# Nanobody edits at the surface of a dihydrodipicolinate reductase

The nanobody covers a stretch of β-strands and adjoining loops on the target, a Rhodobacterales protein annotated as dihydrodipicolinate reductase. This surface mixes aliphatic and aromatic side chains with several arginines.

Target sequence: MFTTLRLGLAACLTAMLPAMAAAELAKLDSRSGFVTAVAGKTLAIPLYGIRLQVSGDGKIRGKAVGRPVKGDWTWQGGFFCRTLFWGEREFPYNCQRVDLGGDTIRFTSDRGAGRSADFDLR

Starting nanobody: QVQLQESGGGLVQTGGSLRLSCKASGRTISTYDMAWSRQAPGKQREFVASIFSSDGGPYYSGSVKGRFTVSRDNAKETVYLQMNDLKPEDSAVYYCAALDFEGGTFILDFTDYWGRGTQVTVSS

Structure prediction before any mutation:
């Protein structure tokens, strides 16, 4: 009769306690990945009253600081490229790097060289 | 640069009214788009109302539309928020902002100046 000694499994579960991990953002490289991320969602920045929808048909609609937003977008070479009206003010064509992580989507202007803005996806 | 000072906050009963003021110094408010935001305990600061220098309008969040009125008096360098029919969910610190918009990102690039805020407390 063999007696098997089992080694104690004092797993260091404390070493596996996730800190509240900051969401890591990763570049979106494809149009289909972008559309999947934004379809049916509201892109929001509550501080400025920004609530936008970006649809797969190449349209942007919503409001920012209470004023209507309208625009058009395309996906070109791994970038989100858009023309945007805020009220009657035109914001000219700009291609932007898009990063996604958790419920956060980041747009960085000038193909990633410019300023960034983070939206909540809701 | 512009400096902003809010006033007129306080304690008010449900259904009551308050008028907030935001006085500017440094530069004239006629050159800025002006906004009010608020922050309730444990919540993110959120948009309330705006009044723009160039294309008029007052604009409101859905939660305050029909109850709040934003206005400006350029001669007094002051923006007002008249708050009527106040509800407990309107309890927050209210902040005034001067916004100087520039194009750039998918979102509006701008420089913003904020006041220190004024507390509004609506009792049940």
């Amino acid at each position: 009769m063999f007696t098997t000694l089992r080694l104690g499994l004092a797993a260091c579960l404390t070493a596996m306690l996730p800190a509240m991990a900051a969401a890591e953002l990763a570049k979106l490289d494809s149009r289909s990945g972008f559309v999947t991320a934004v379809a049916g969602k509201t892109l929001a920045i509550p501080l400025y009253g920004i609530r936008l929808q970006v649809s797969g048909d190449g349209k942007i609609r919503g409001k920012a600081v209470g004023r209507p937003v309208k625009g058009d977008w395309t996906w070109q070479g791994g970038f989100f490229c858009r023309t945007l009206f805020w009220g009657e003010r035109e914001f000219p064509y700009n291609c932007q790097r898009v990063d996604l992580g958790g419920d956060t989507i980041r747009f960085t202007s000038d193909r990633g060289a410019g300023r960034s803005a983070d939206f909540d996806l809701r | 640069q512009v400096q902003l000072q809010e006033s007129g906050g306080g304690l008010v009963q449900t259904g009551g009214s308050l008028r907030l003021s935001c006085k500017a110094s440094g530069r004239t408010i006629s050159t800025y788009d002006m906004a009010w935001s608020r922050q309730a305990p444990g919540k993110q600061r959120e948009f309330v109302a705006s009044i723009f220098s160039s294309d008029g309008g007052p604009y409101y969040s859905g939660s305050v539309k029909g109850r709040f009125t934003v206005s400006r008096d350029n001669a007094k360098e002051t923006v007002y928020l008249q708050m009527n029919d106040l509800k407990p969910e309107d309890s927050a610190v209210y902040y005034c902002a001067a916004l100087d918009f520039e194009g750039g990102t998918f979102i509006l690039d701008f420089t913003d100046y904020w006041g220190r805020g004024t507390q509004v407390t609506v009792s049940s």

All structures and binding outcomes here are computed rather than measured. Residues are numbered sequentially along each chain, not by an antibody scheme. Each trial edits the current lead, initially the starting nanobody, and is compared with it.

## Trial 1: Ser54 to Asp, Ile107 to Leu

Binder Ser54, in CDR2, grazes target Arg67, while Ile107, in CDR3, packs against target Ile45, Ile50, Ala117 and Phe119. The edited design is a better predicted binder and becomes the current lead. Asp54 forms salt bridges with target Arg67 and Arg89, and Leu107 rests on target Leu52 and Phe119. An acid plausibly suits these arginines, although the two edits cannot be credited separately.

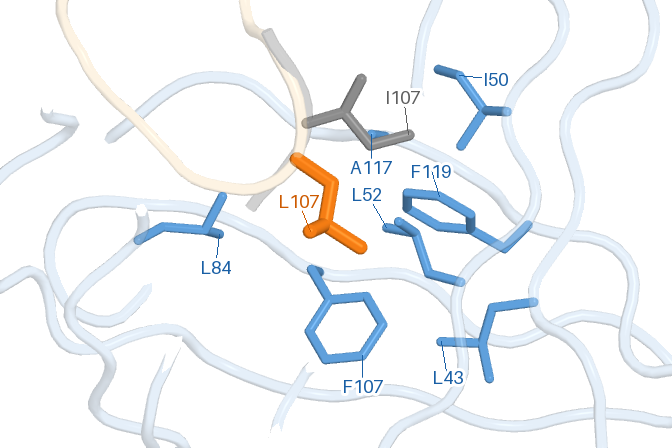
Ile107 to Leu, with the old side chain in gray, the new one in orange and target residues, including Ile50, Leu52 and Phe119, in blue. Each close-up shows one of several predicted models, with close polar atoms joined by dashes; only those that persist from model to model count as bonds in the text.

## Trial 2: Phe101 to Asn, Phe106 to Leu

In CDR3, Phe101 lies against target Trp86, and Phe106 reaches a hydrophobic group that includes target Leu52, Phe80, Leu84 and Phe107. The modelled interface is essentially unchanged, and the current lead stays. Asn101 only brushes target Arg89, and Leu106 packs against target Leu84 alone. The contacts do not explain why so much lost packing is tolerated.

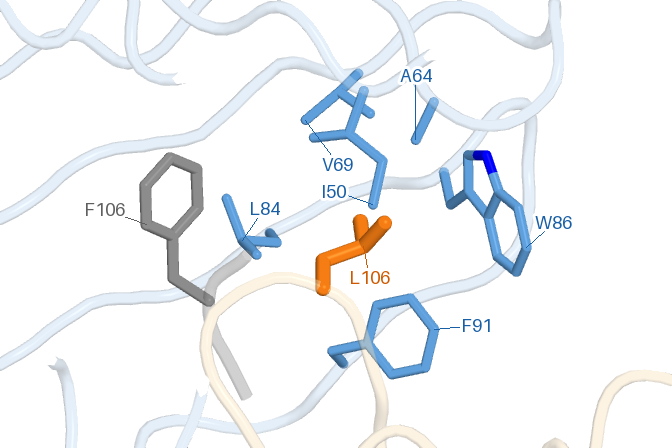
Phe106 to Leu near target Leu84, Trp86 and Phe91, with the old binder laid onto the new pose.

## Trial 3: Tyr59 to Leu

Tyr59, in CDR2, covers target Gly66 and Arg67. With leucine here, the modelled interface deteriorates sharply, and the edit is dropped. Leu59 touches the same two residues, so the difference may lie in shape: a flat ring can lie along exposed backbone and arginine more closely than a branched chain.

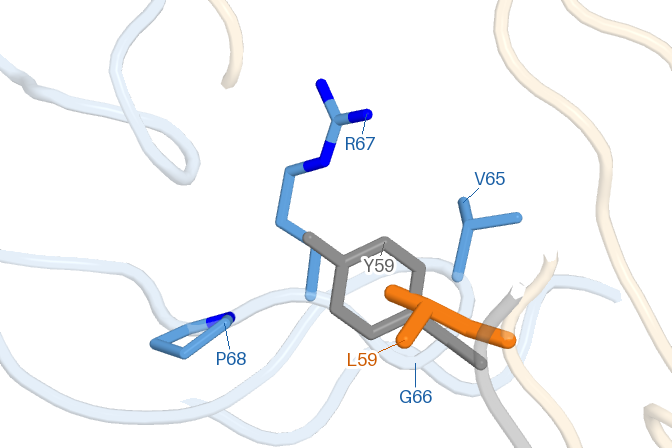
Tyr59 to Leu beside target Val65, Gly66, Arg67 and Pro68.

## Trial 4: Gly104 to Val, Leu108 to Phe

Within CDR3, the Gly104 backbone hydrogen-bonds to target Arg82, and Leu108 contacts target Ile50, Ala64, Trp86 and Phe91. Together the edits give a better predicted binder, which takes over as the current lead.

The pose shifts. Phe108 sits among target Ile50, Leu52, Leu84, Ala117 and Phe119, and binder Phe106 now packs against target Ser109 and Arg115. The backbones of binder Val104 and Phe101 bond to target Arg89, which loses its salt bridges to binder Asp33 and Asp54. The larger ring may fill the hydrophobic patch more fully, but the gain belongs to the pair.

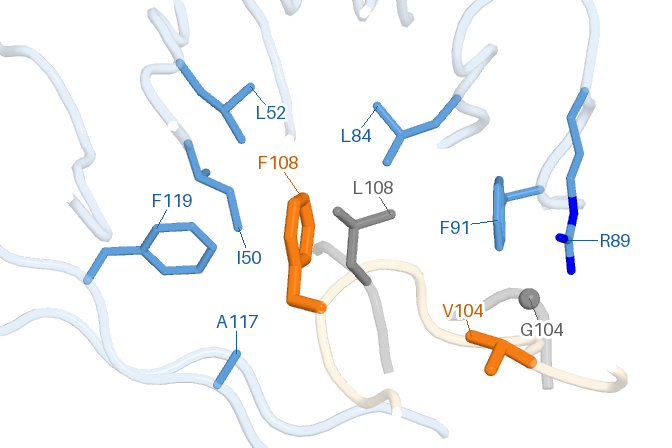
Leu108 to Phe and Gly104 to Val, with target Ile50, Leu52, Leu84, Arg89 and Phe119.

## Trial 5: Val104 to Ile, Asp112 to Asn

Binder Val104 bonds through its backbone to target Arg89, and Asp112, in CDR3, packs against and hydrogen-bonds to target Tyr48. The result is a much poorer predicted binder and is set aside. Asn112 preserves both interactions, but Ile104 has no stable contact, and binder Phe101 also loses its bond to Arg89. Extra bulk at 104 may unsettle the loop, though the lost charge at 112 could also matter.

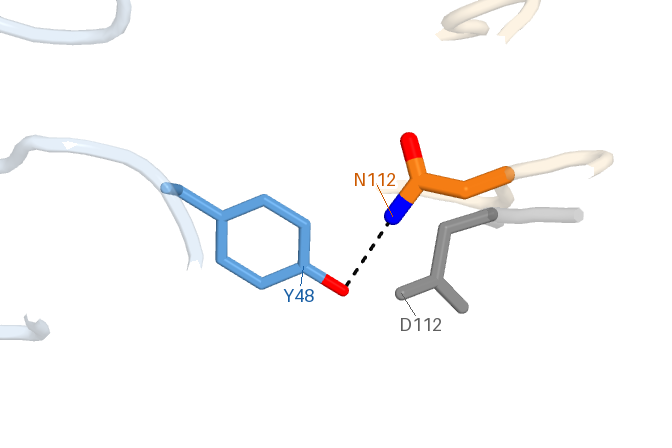
Asp112 to Asn next to target Tyr48.

## Trial 6: Phe52 to Ala, Asp55 to Glu

In CDR2, Phe52 contacts target Val65, Arg67 and Trp86, and Asp55 forms a salt bridge with target Arg67. The modelled interface deteriorates, so neither edit is kept. Ala52 scarcely reaches Arg67, and Glu55 finds no lasting partner. Removing the ring probably leaves a gap, while the longer acid may be poorly placed.

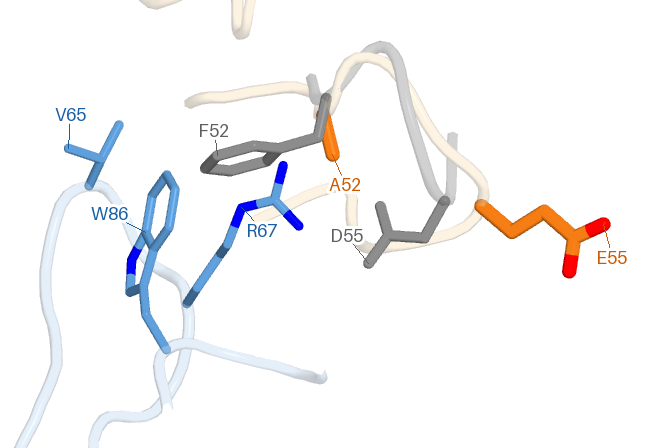
Phe52 to Ala and Asp55 to Glu, with target Val65, Arg67 and Trp86.

## Trial 7: Thr105 to Ile, Leu107 to Val

Binder Thr105, in CDR3, lightly touches target Arg82 and Phe91, while Leu107 now packs against target Trp86 and Phe91. This pair makes a far poorer predicted binder, and the current lead stands. The pose changes, with Ile105 against target Leu84 and Phe91 and Val107 over at target Phe107, Arg115 and Ser116. Both backbone bonds to target Arg89 disappear, suggesting that these β-branched side chains disturb the seating of the loop.

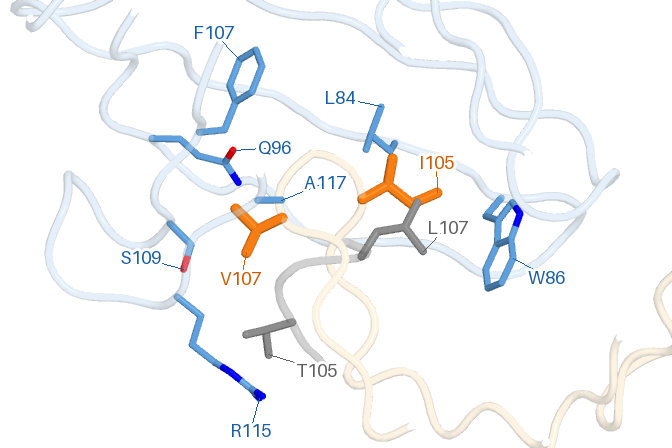
Leu107 to Val and Thr105 to Ile near target Leu84, Trp86, Phe107 and Arg115, with the old binder laid onto the new pose.

## Trial 8: Asp33 to Val

Asp33, in CDR1, makes only glancing contact with target Trp86. The modelled interface improves, and this design becomes the current lead. Val33 itself just skims target Val65 and Trp86. Nearby, binder Tyr59 gains a hydrogen bond to target Arg67, while binder Asp55 loses its salt bridge there. The benefit may come from removing a charge beside nonpolar residues.

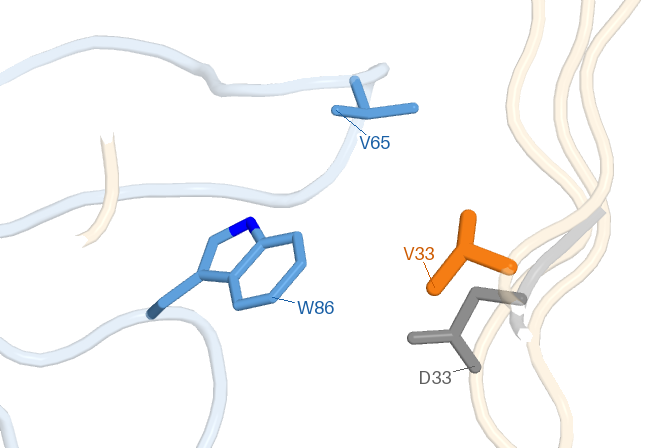
Asp33 to Val beside target Val65 and Trp86.

## Trial 9: Phe110 to Tyr

Phe110, in CDR3, packs against target Tyr48. Adding a hydroxyl yields a much poorer predicted binder, and the edit is discarded. Tyr110 still meets Tyr48, although binder Phe108 loses target Leu84. The site may accommodate polar groups badly, but the contacts hardly account for so large an effect.

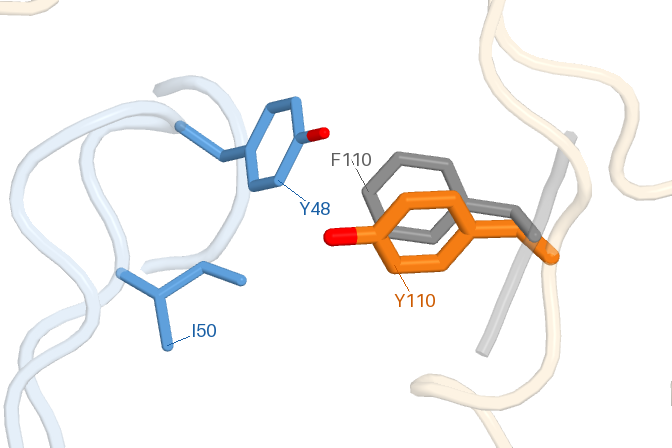
Phe110 to Tyr, with target Tyr48 and Ile50.

## Trial 10: Tyr59 to Ile, Val104 to Ile

Binder Tyr59 spans target Gly66, Arg67 and Pro68 and hydrogen-bonds to Arg67, while Val104 holds its backbone bond to target Arg89. The modelled interface deteriorates greatly, and both edits are dropped. In a shifted pose, Ile59 retains only Gly66, Ile104 loses the bond, and binder Phe47 and Ser50 let go of target Val65. Either edit could be responsible, since each echoes an earlier loss.

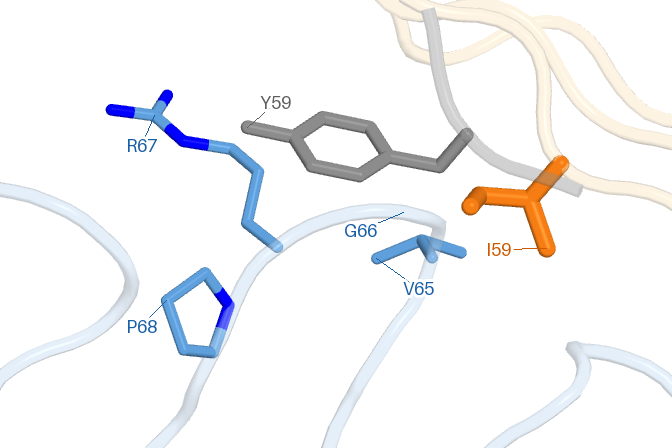
Tyr59 to Ile beside target Val65, Gly66, Arg67 and Pro68.

## Trial 11: Val104 to Leu, Phe110 to Arg

Binder Val104 and Phe110 engage target Arg89 and Tyr48, respectively. Replacing both produces a far poorer predicted binder, which is not carried forward. Leu104 trades its backbone bond for packing on target Pro92. Arg110 packs against and hydrogen-bonds to Tyr48, but binder Phe47 loses that residue. Bulk at 104 and charge at 110 are both plausible causes.

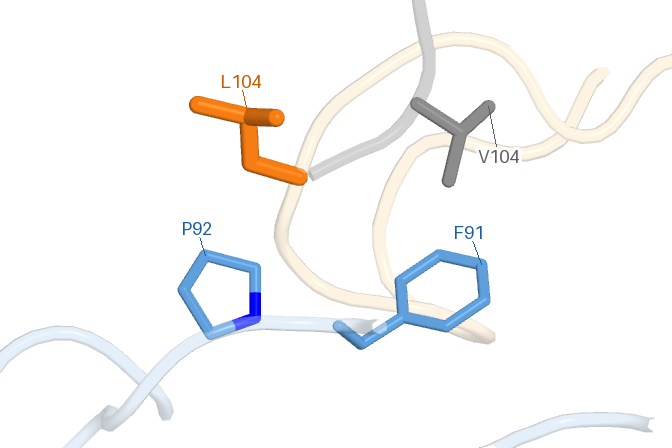
Val104 to Leu near target Phe91 and Pro92, with the old binder laid onto the new pose.

## Trial 12: Val104 to Ser, Phe106 to Asn

Binder Val104 bonds to target Arg89, and Phe106 lies across target Phe107, Ser109, Arg115, Ser116 and Ala117. The modelled interface deteriorates, leaving the current lead in place. Ser104 keeps the backbone bond, but Asn106 makes only faint contacts, and binder Phe108 loses target Ile50 and Leu52. In this pose, the ring at 106 may help position its neighbors.

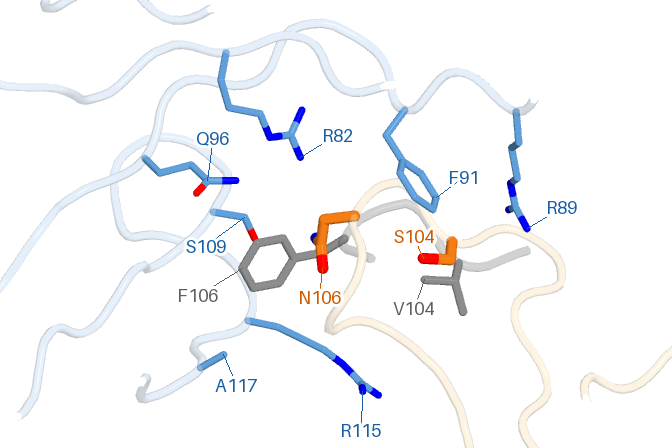
Phe106 to Asn and Val104 to Ser, with target Arg82, Arg89, Phe91, Ser109 and Arg115.

## Trial 13: Phe106 to Val, Leu107 to Val

Binder Phe106 covers the target strands around Ser109 and Arg115, and Leu107 contacts target Trp86 and Phe91. With two valines, the design is a much poorer predicted binder and is set aside. Val106 retains only Ser109, and Val107 exchanges Trp86 for target Leu84. The shorter side chains probably cover too little surface.

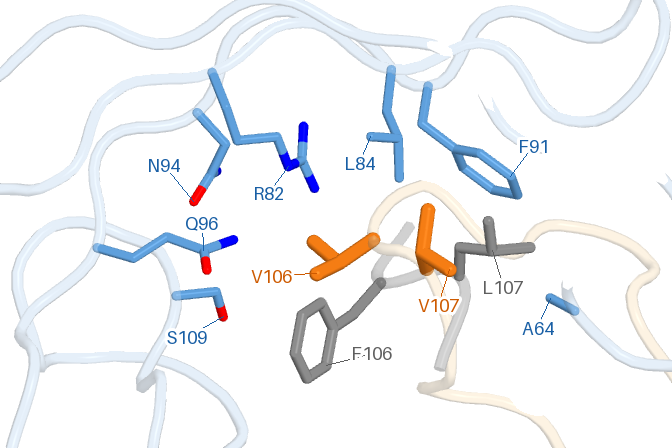
Phe106 to Val and Leu107 to Val, with target Leu84, Phe91 and Ser109.

## Trial 14: Phe101 to Trp, Thr105 to Ile

Binder Phe101 packs against target Trp86 and bonds through its backbone to target Arg89, while Thr105 grazes target Arg82 and Phe91. The modelled interface deteriorates markedly, so the current lead remains. Trp101 keeps both interactions and adds packing on Arg89, and Ile105 stays peripheral. These contacts do not explain the loss.

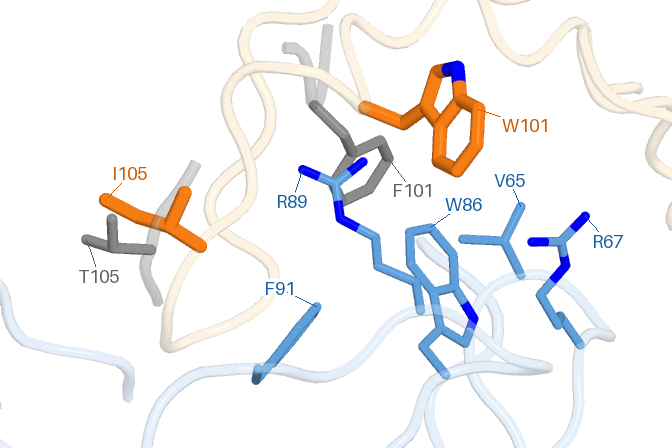
Phe101 to Trp and Thr105 to Ile, with target Trp86, Arg89 and Phe91.

## Trial 15: Val104 to Tyr, Phe110 to Asp

Binder Val104 supplies a backbone bond to target Arg89, and Phe110 rests on target Tyr48. A far poorer predicted binder results, and neither edit is retained. The pose moves, Tyr104 loses the bond, and Asp110 has no persistent contact. This again suggests limited tolerance for bulk at 104, polarity at 110, or both.

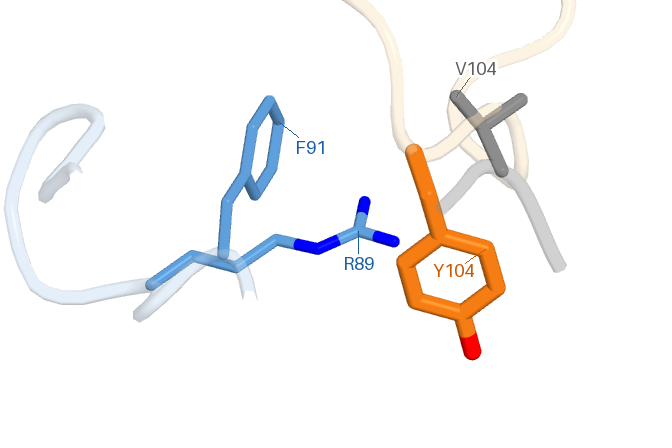
Val104 to Tyr near target Arg89 and Phe91.

## What the target wants from a binder

The best design comes from trial 8 and carries Asp33 to Val, Ser54 to Asp, Gly104 to Val, Ile107 to Leu and Leu108 to Phe. It is a far better predicted binder than the starting nanobody, and its interface is modelled with confidence.

Final nanobody: QVQLQESGGGLVQTGGSLRLSCKASGRTISTYVMAWSRQAPGKQREFVASIFSDDGGPYYSGSVKGRFTVSRDNAKETVYLQMNDLKPEDSAVYYCAALDFEGVTFLFDFTDYWGRGTQVTVSS

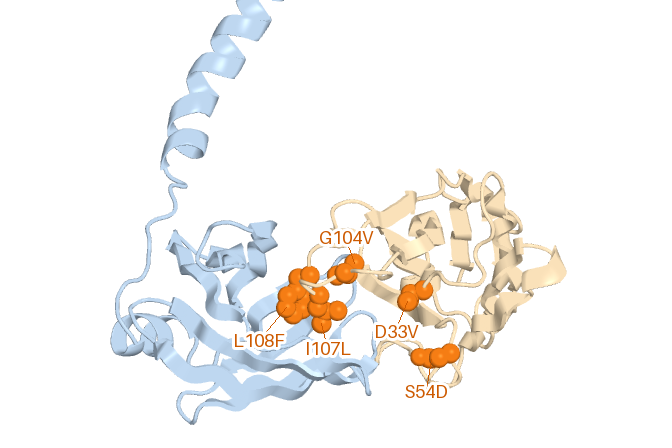
The final complex, with the target in pale blue, the binder in pale orange and side chains that differ from the start as orange spheres.

The predictions favor a hydrophobic CDR3. Binder Phe108 occupies the patch around target Ile50, Leu52, Leu84 and Phe119, Leu107 meets target Trp86 and Phe91, and Phe106 covers the strands near target Ser109 and Arg115. Position 104 appears to need a compact side chain, since valine and serine keep the backbone bond to target Arg89 while isoleucine, leucine and tyrosine lose it.

Around this core, the predictions favor Tyr59 over target Gly66 to Pro68, Phe110 against target Tyr48, and valine over aspartate at binder position 33. Single edits support each of these choices. Paired edits give weaker support to Phe52 and to Asp54 beside target Arg67. Binder Asp109, paired with target Arg115, and framework Phe47 and Trp114, on the target loop around Tyr48, also contribute contacts but are untested.

The predictions disfavor aliphatic replacements at binder position 59 and polar groups at 110, even a single hydroxyl. With less certainty, because these edits come only in pairs, they also disfavor bulk at 104, isoleucine at 105 and shorter side chains at 106 and 107 in the final pose.